Nanobody mutations against a Clostridium RNA polymerase subunit

Our target sequence comes from the alpha subunit of Clostridium DNA-directed RNA polymerase: MRKNKRDELRELNLSIRAYNSLRNMGINTLEDLSMYSKKQLYQFKGIGIVSLRKIEKGLDKKNMKMEAV

Our starting binder is this nanobody: QWQLVESGGGLVQAGGSLRLSCTASGFTSRIKITGWYRQTAGNEREWVAFINTGGLANYADSVKGRFTISRDNAKNTVYLQMNSLKPEDTAVYYCAARVLSRGGRAGAVTYWGQGTPVTVSS

The two are predicted to dock like this:
Amino acid sequence: MRKNKRDELRELNLSIRAYNSLRNMGINTLEDLSMYSKKQLYQFKGIGIVSLRKIEKGLDKKNMKMEAV
Amino acid sequence: QWQLVESGGGLVQAGGSLRLSCTASGFTSRIKITGWYRQTAGNEREWVAFINTGGLANYADSVKGRFTISRDNAKNTVYLQMNSLKPEDTAVYYCAARVLSRGGRAGAVTYWGQGTPVTVSS
Repeated sequence: MRKNKRDELRELNLSIRAYNSLRNMGINTLEDLSMYSKKQLYQFKGIGIVSLRKIEKGLDKKNMKMEAV
Repeated sequence: QWQLVESGGGLVQAGGSLRLSCTASGFTSRIKITGWYRQTAGNEREWVAFINTGGLANYADSVKGRFTISRDNAKNTVYLQMNSLKPEDTAVYYCAARVLSRGGRAGAVTYWGQGTPVTVSS
């Protein structure tokens, strides 16, 4: 059941800068992403409004959401 | 029950330093992220810094280079070292811990400390 799951972040269609920013912070899965709020992610280098919109859509497809604060 | 207990707040002159502590009991093995937030009257709570279980940390732009978050796993304590303090850092500082809910799909549950006031005078 673990095939290709380690690269869930690629399904978000993020820029390489945004992708690398998440990976550099140890964020490797959608579950990891759900532990953060938009405000927290927005402070990551390379994470802008477009990236946040893509992240929200990817989490929504899996019935997940980011933290509110 | 479990709880988060903050300490280290107070009154300090601009340019000074304070070290905040947040000690957790209870669900410590389930904590995935611990962070600091601050709030001024009339405003939303602002994220300041976080540290994850791997020791990776990040900071709000307004505090980068001045604040350092760290973790002592043996004491279940997270610290916020605040240097070069400015009057605009005046706020009530809150510790928050994020734990995965059982079942995994509901996202995180966030537990808050009581808050510790920090006043930075000119």

The site is largely helical. The target offers nonpolar surface at Met25, Met35, Tyr36, Phe44 and Val69, amides at Gln40 and Gln43, and negative charge at Glu31, Asp32 and Glu67. The nanobody meets it with its three binding loops, CDR1 to CDR3, and part of its framework. Numbering is sequential along each chain and follows no antibody scheme.

Every structure and outcome here is a computed prediction, and none is a laboratory measurement. Each trial mutates the running best nanobody and is compared with it.

Trial 1. We begin in CDR3, with arginine in place of Leu100, and predicted binding is stronger. Leucine lies against the target's Glu31 and Met35. Arginine stays against Glu31 and forms a salt bridge with neighbouring Asp32, so a positive charge probably suits this acidic patch. Elsewhere, binder Asn58 and Lys64 gain hydrogen bonds to target Gln43. We carry Arg100 forward.

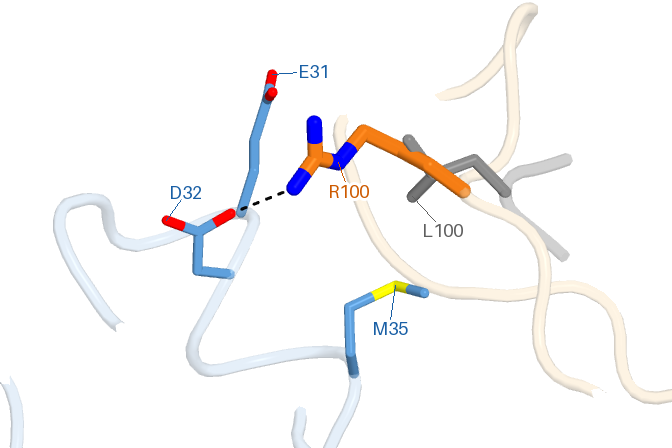
Arginine in place of Leu100, with the old side chain gray, the new one orange, and target Glu31, Asp32 and Met35 blue. Throughout, dashed lines are the polar contacts of just the one model drawn; the text counts only contacts that most of the models share.

Trial 2. Leucine in place of Ile33, in CDR1, is predicted to weaken binding. Both isomers touch target Met35 and Tyr36, but contacts shift elsewhere: binder Asn52 and Asn58 lose hydrogen bonds, while Thr110 gains one. The different branching may change how the nanobody sits.

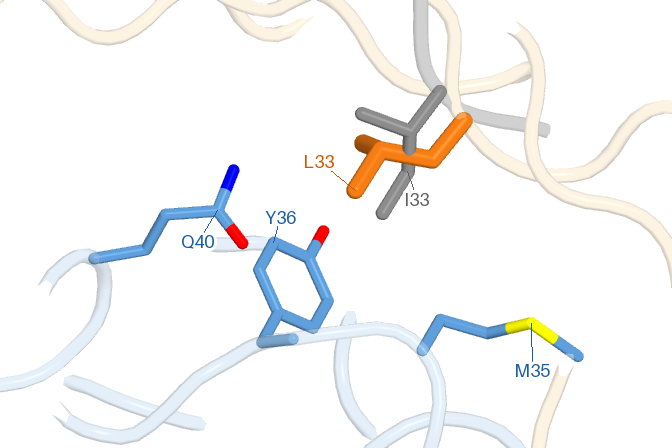
Leucine in place of Ile33, beside target Met35, Tyr36 and Gln40.

Trial 3. With proline in place of Ala57, in CDR2, predicted binding is reduced. Alanine only grazes target Met25, and proline makes no lasting contact. Despite some new contacts elsewhere, binder Tyr37, Asn52 and Asn58 lose hydrogen bonds, which suggests that the rigid ring acts indirectly, through loop shape.

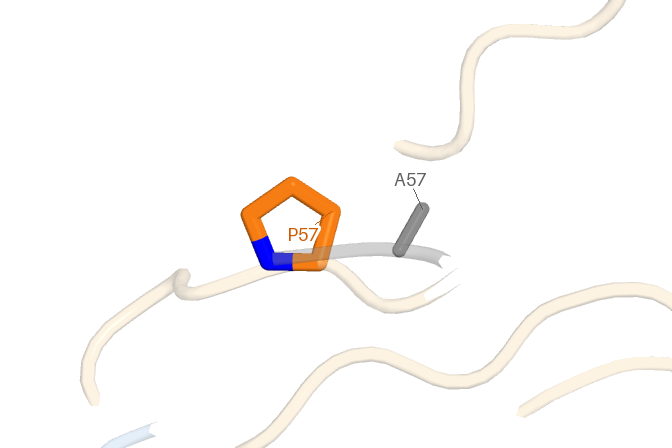
Proline in place of the binder's Ala57.

Trial 4. Tryptophan in place of Ile33 is strongly disfavored by the calculation. Isoleucine rests against target Met35 and Tyr36, whereas this variant cannot be placed reliably on the target. The ring may be too large, though we have no dependable contacts to check.

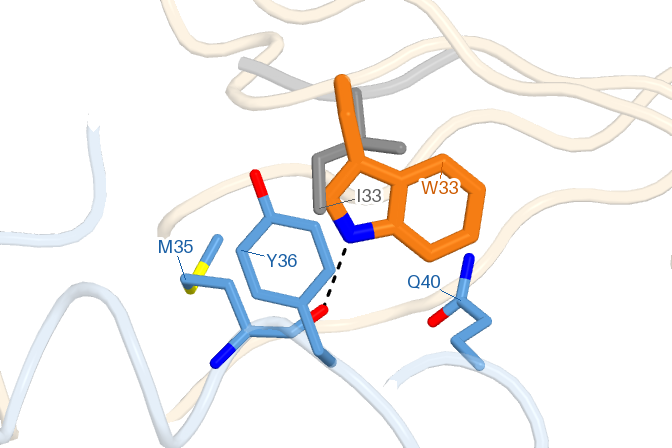
Tryptophan in place of Ile33, with target Met35, Tyr36 and Gln40.

Trial 5. Histidine in place of Gly107, in CDR3, leaves predicted binding essentially unchanged. Glycine brushes target Ser34, Met35 and Glu67, while histidine leans on target Lys65. That contact apparently brings little net benefit, and glycine stays.

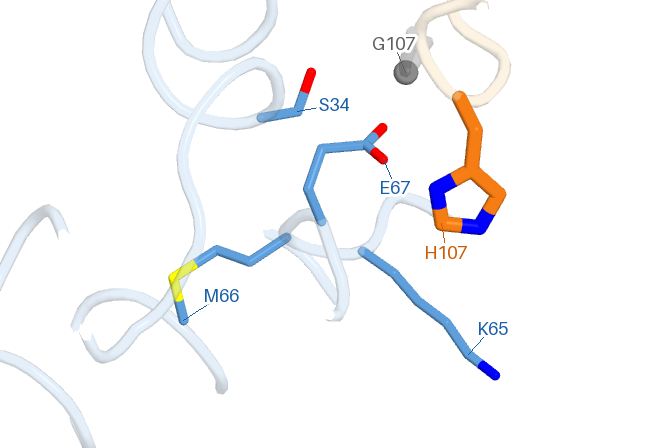
Histidine in place of Gly107, near target Ser34, Lys65, Met66 and Glu67.

Trial 6. Next comes aspartate in place of Asn52, in CDR2, and predicted binding is much weaker. Asparagine hydrogen bonds to the target's Met25 backbone and to its Tyr36, but the variant has no trustworthy bound arrangement. Aspartate is similar in size, so the likely problem is its negative charge or the missing hydrogen bond donor.

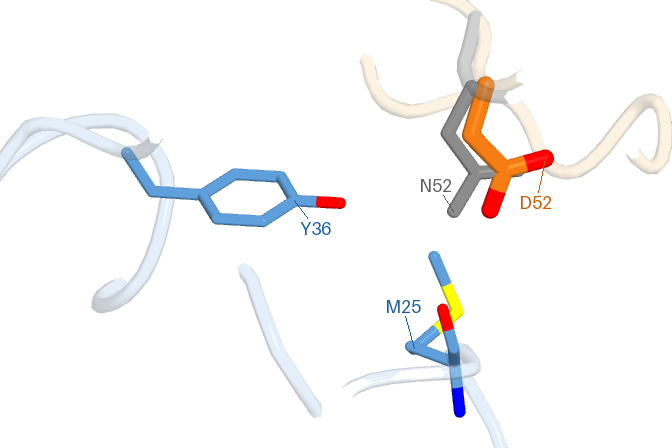
Aspartate in place of Asn52, overlaid on the earlier design's pose, with target Met25 and Tyr36.

Trial 7. With glutamate in place of Asn52, the nanobody is predicted to bind far worse. Again its placement is uncertain. Extra reach does not rescue an acid here, consistent with a need for asparagine's neutral amide beside the target backbone.

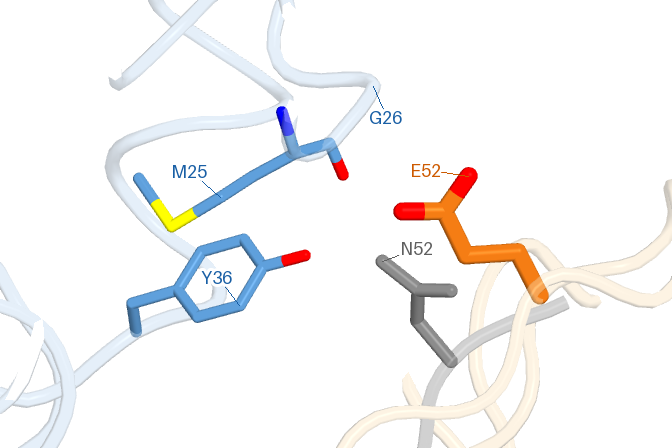
Glutamate in place of Asn52, near target Met25, Gly26 and Tyr36.

Trial 8. Phenylalanine in place of Asn58, in CDR2, reduces predicted binding. Asparagine touches target Gln43 and hydrogen bonds to its backbone, while the ring lies against target Met25 and Phe44 instead. Binder Lys64 also loses its bond to Gln43. The new nonpolar contacts seem not to repay what is lost.

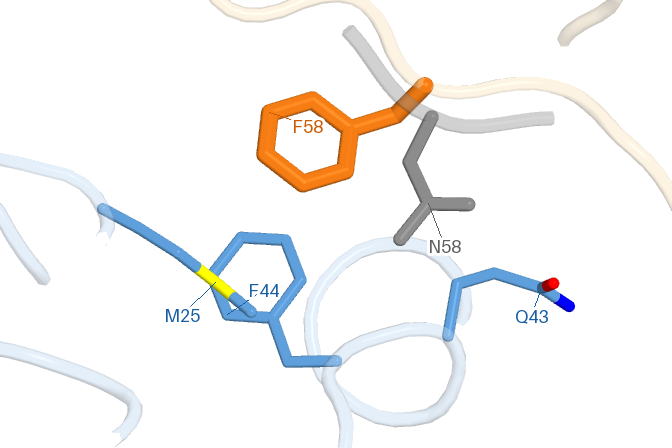
Phenylalanine in place of Asn58, with target Met25, Gln43 and Phe44.

Trial 9. Isoleucine in place of Asn58 improves predicted binding. The backbone hydrogen bond goes, but isoleucine keeps touching target Gln43 and also nestles against Tyr36, Gln40 and Phe44. Given phenylalanine's result, a compact shape probably matters as well as nonpolar character. The gain comes even though binder Phe50 loses contact with target Met25 and Phe44, and binder Asn52 loses its bond to Tyr36. Ile58 joins the running best.

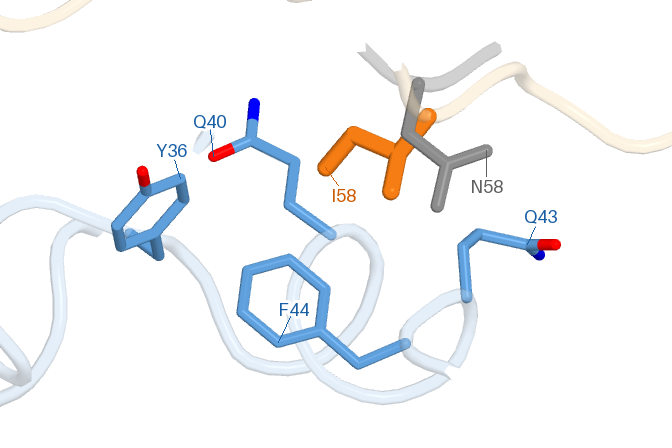
Isoleucine in place of Asn58, among target Tyr36, Gln40, Gln43 and Phe44.

Trial 10. With leucine in place of Val99, in CDR3, predicted binding is about the same. Either side chain only skims target Met35, so the extra carbon appears to find nothing useful. We keep valine.

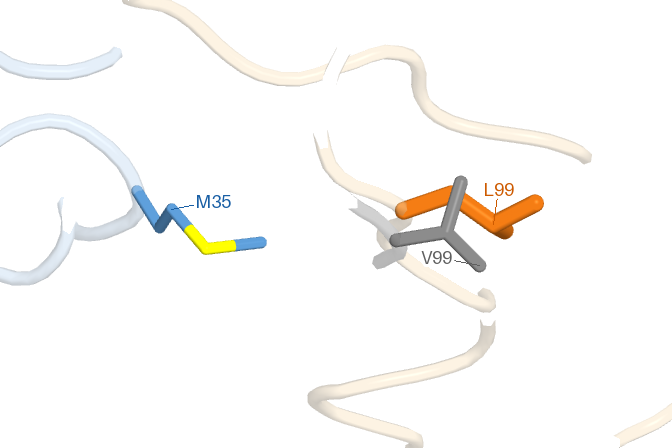
Leucine in place of Val99, beside target Met35.

Trial 11. Lysine in place of Tyr59, in CDR2, makes little difference to predicted binding. Both residues hardly reach target Gln43, which may explain why trading a ring for a charge matters so little. Tyrosine remains.

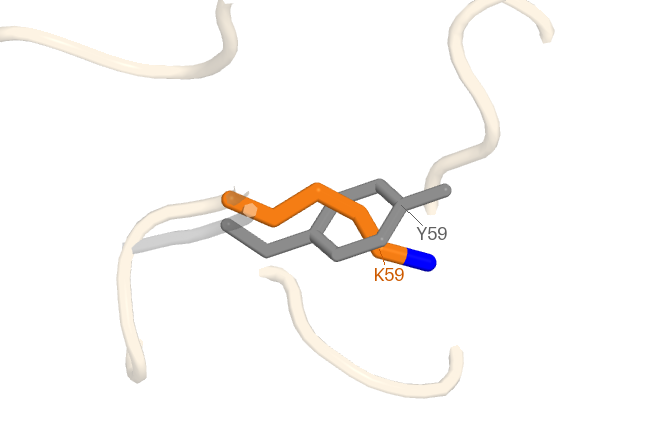
Lysine in place of the binder's Tyr59.

Trial 12. We return to tryptophan in place of Ile33, now alongside Ile58, and predicted binding is far weaker. Tryptophan keeps the contacts with target Met35 and Tyr36, adds Gln40, and hydrogen bonds to the Met35 backbone. But look at its neighbours: binder Tyr37 loses its bond to Gln40, and binder Ile58 comes away from Tyr36 and Gln40. The bulky ring seems to gain contacts at their expense.

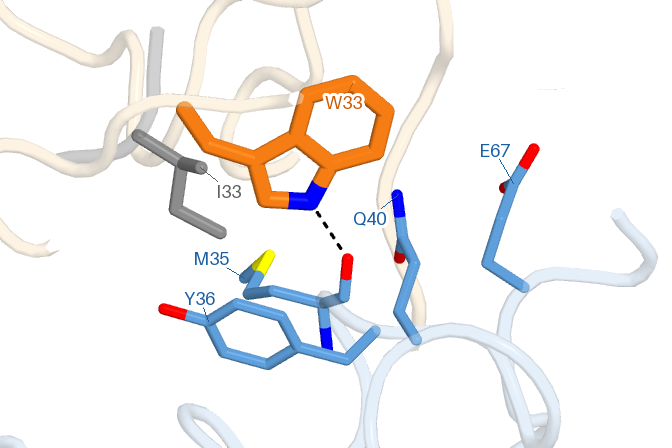
Tryptophan in place of Ile33, with target Met35, Tyr36, Gln40 and Glu67.

Trial 13. Two CDR1 mutations come together, tryptophan in place of Lys32 and leucine in place of Ile33, and the pair is favored by the calculation. Where lysine touches target Met35, tryptophan covers both Met35 and Asp32. Leucine keeps target Tyr36 but lets go of Met35, and binder Ala106 now meets target Met64. Leucine alone was disfavored in an earlier background, so the broad ring may be helping, but we cannot assign credit without tryptophan alone. Both mutations go forward.

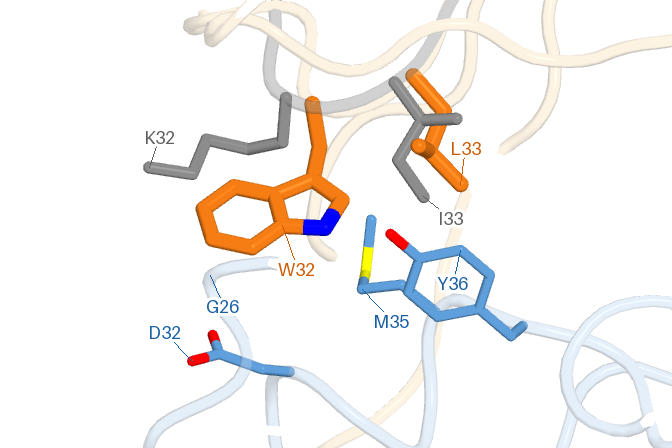
Tryptophan in place of Lys32 and leucine in place of Ile33, near target Gly26, Asp32, Met35 and Tyr36.

Trial 14. Tyrosine in place of Trp32, together with valine in place of Arg98 in CDR3, is predicted to weaken binding greatly. Tyrosine retains tryptophan's partners. Arginine, however, hydrogen bonds to target Gln40 and the backbones of Met35 and Val69, while short, nonpolar valine scarcely reaches Met35. Binder Tyr37 and Ala108 lose their hydrogen bonds too. Losing this network is the likelier cause, although neither mutation is tested alone.

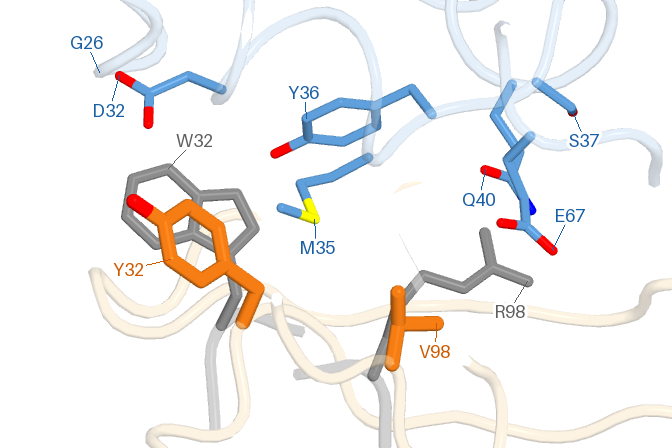
Tyrosine in place of Trp32 and valine in place of Arg98, with target residues including Asp32, Met35, Gln40 and Glu67.

Trial 15. With arginine in place of Tyr59, predicted binding holds roughly steady. Like tyrosine and lysine, arginine makes only glancing contact with target Gln43, suggesting a peripheral position. The running best stands.

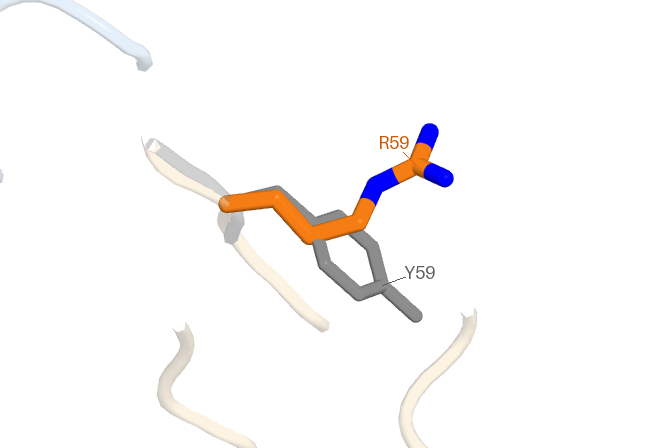
Arginine in place of the binder's Tyr59.

Trial 16. Serine in place of Phe50, in CDR2, leaves predicted binding about level. The ring rests on target Gln40, whereas serine hydrogen bonds to it, and binder Asn52 regains its bond to target Tyr36. Polar contacts may offset the lost packing. Phenylalanine is retained.

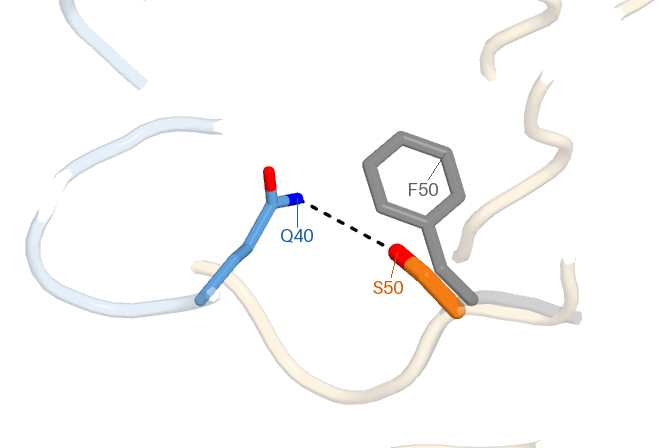
Serine in place of Phe50, beside target Gln40.

The best design overall comes from trial 13. It carries Trp32, Leu33, Ile58 and Arg100, and is predicted to bind far better than the start, with a confidently modelled interface.

Here is its sequence: QWQLVESGGGLVQAGGSLRLSCTASGFTSRIWLTGWYRQTAGNEREWVAFINTGGLAIYADSVKGRFTISRDNAKNTVYLQMNSLKPEDTAVYYCAARVRSRGGRAGAVTYWGQGTPVTVSS

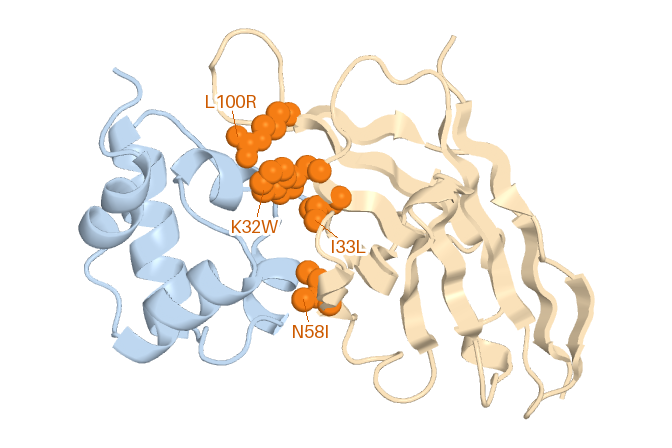
The final complex, with the target pale blue, the binder pale orange, and side chains that differ from the start as orange spheres.

So what does this target want? The predictions favor a positive side chain at binder position 100, facing target Glu31 and Asp32, and a compact, branched nonpolar one at 58, among target Tyr36, Gln40, Gln43 and Phe44. They favor the binder's Trp32 and Leu33 as a pair, covering target Asp32, Met35 and Tyr36. They also support keeping binder Asn52's amide against the target backbone and, with less direct evidence, the hydrogen bond network around binder Arg98 and Tyr37.

Binder positions 50, 59, 99 and 107 tolerate the mutations tried, without a clear gain. The calculation disfavors acids at 52, tryptophan at 33, proline at 57 and phenylalanine at 58. In these predictions, a side chain's new contacts have to be weighed against those its neighbours lose.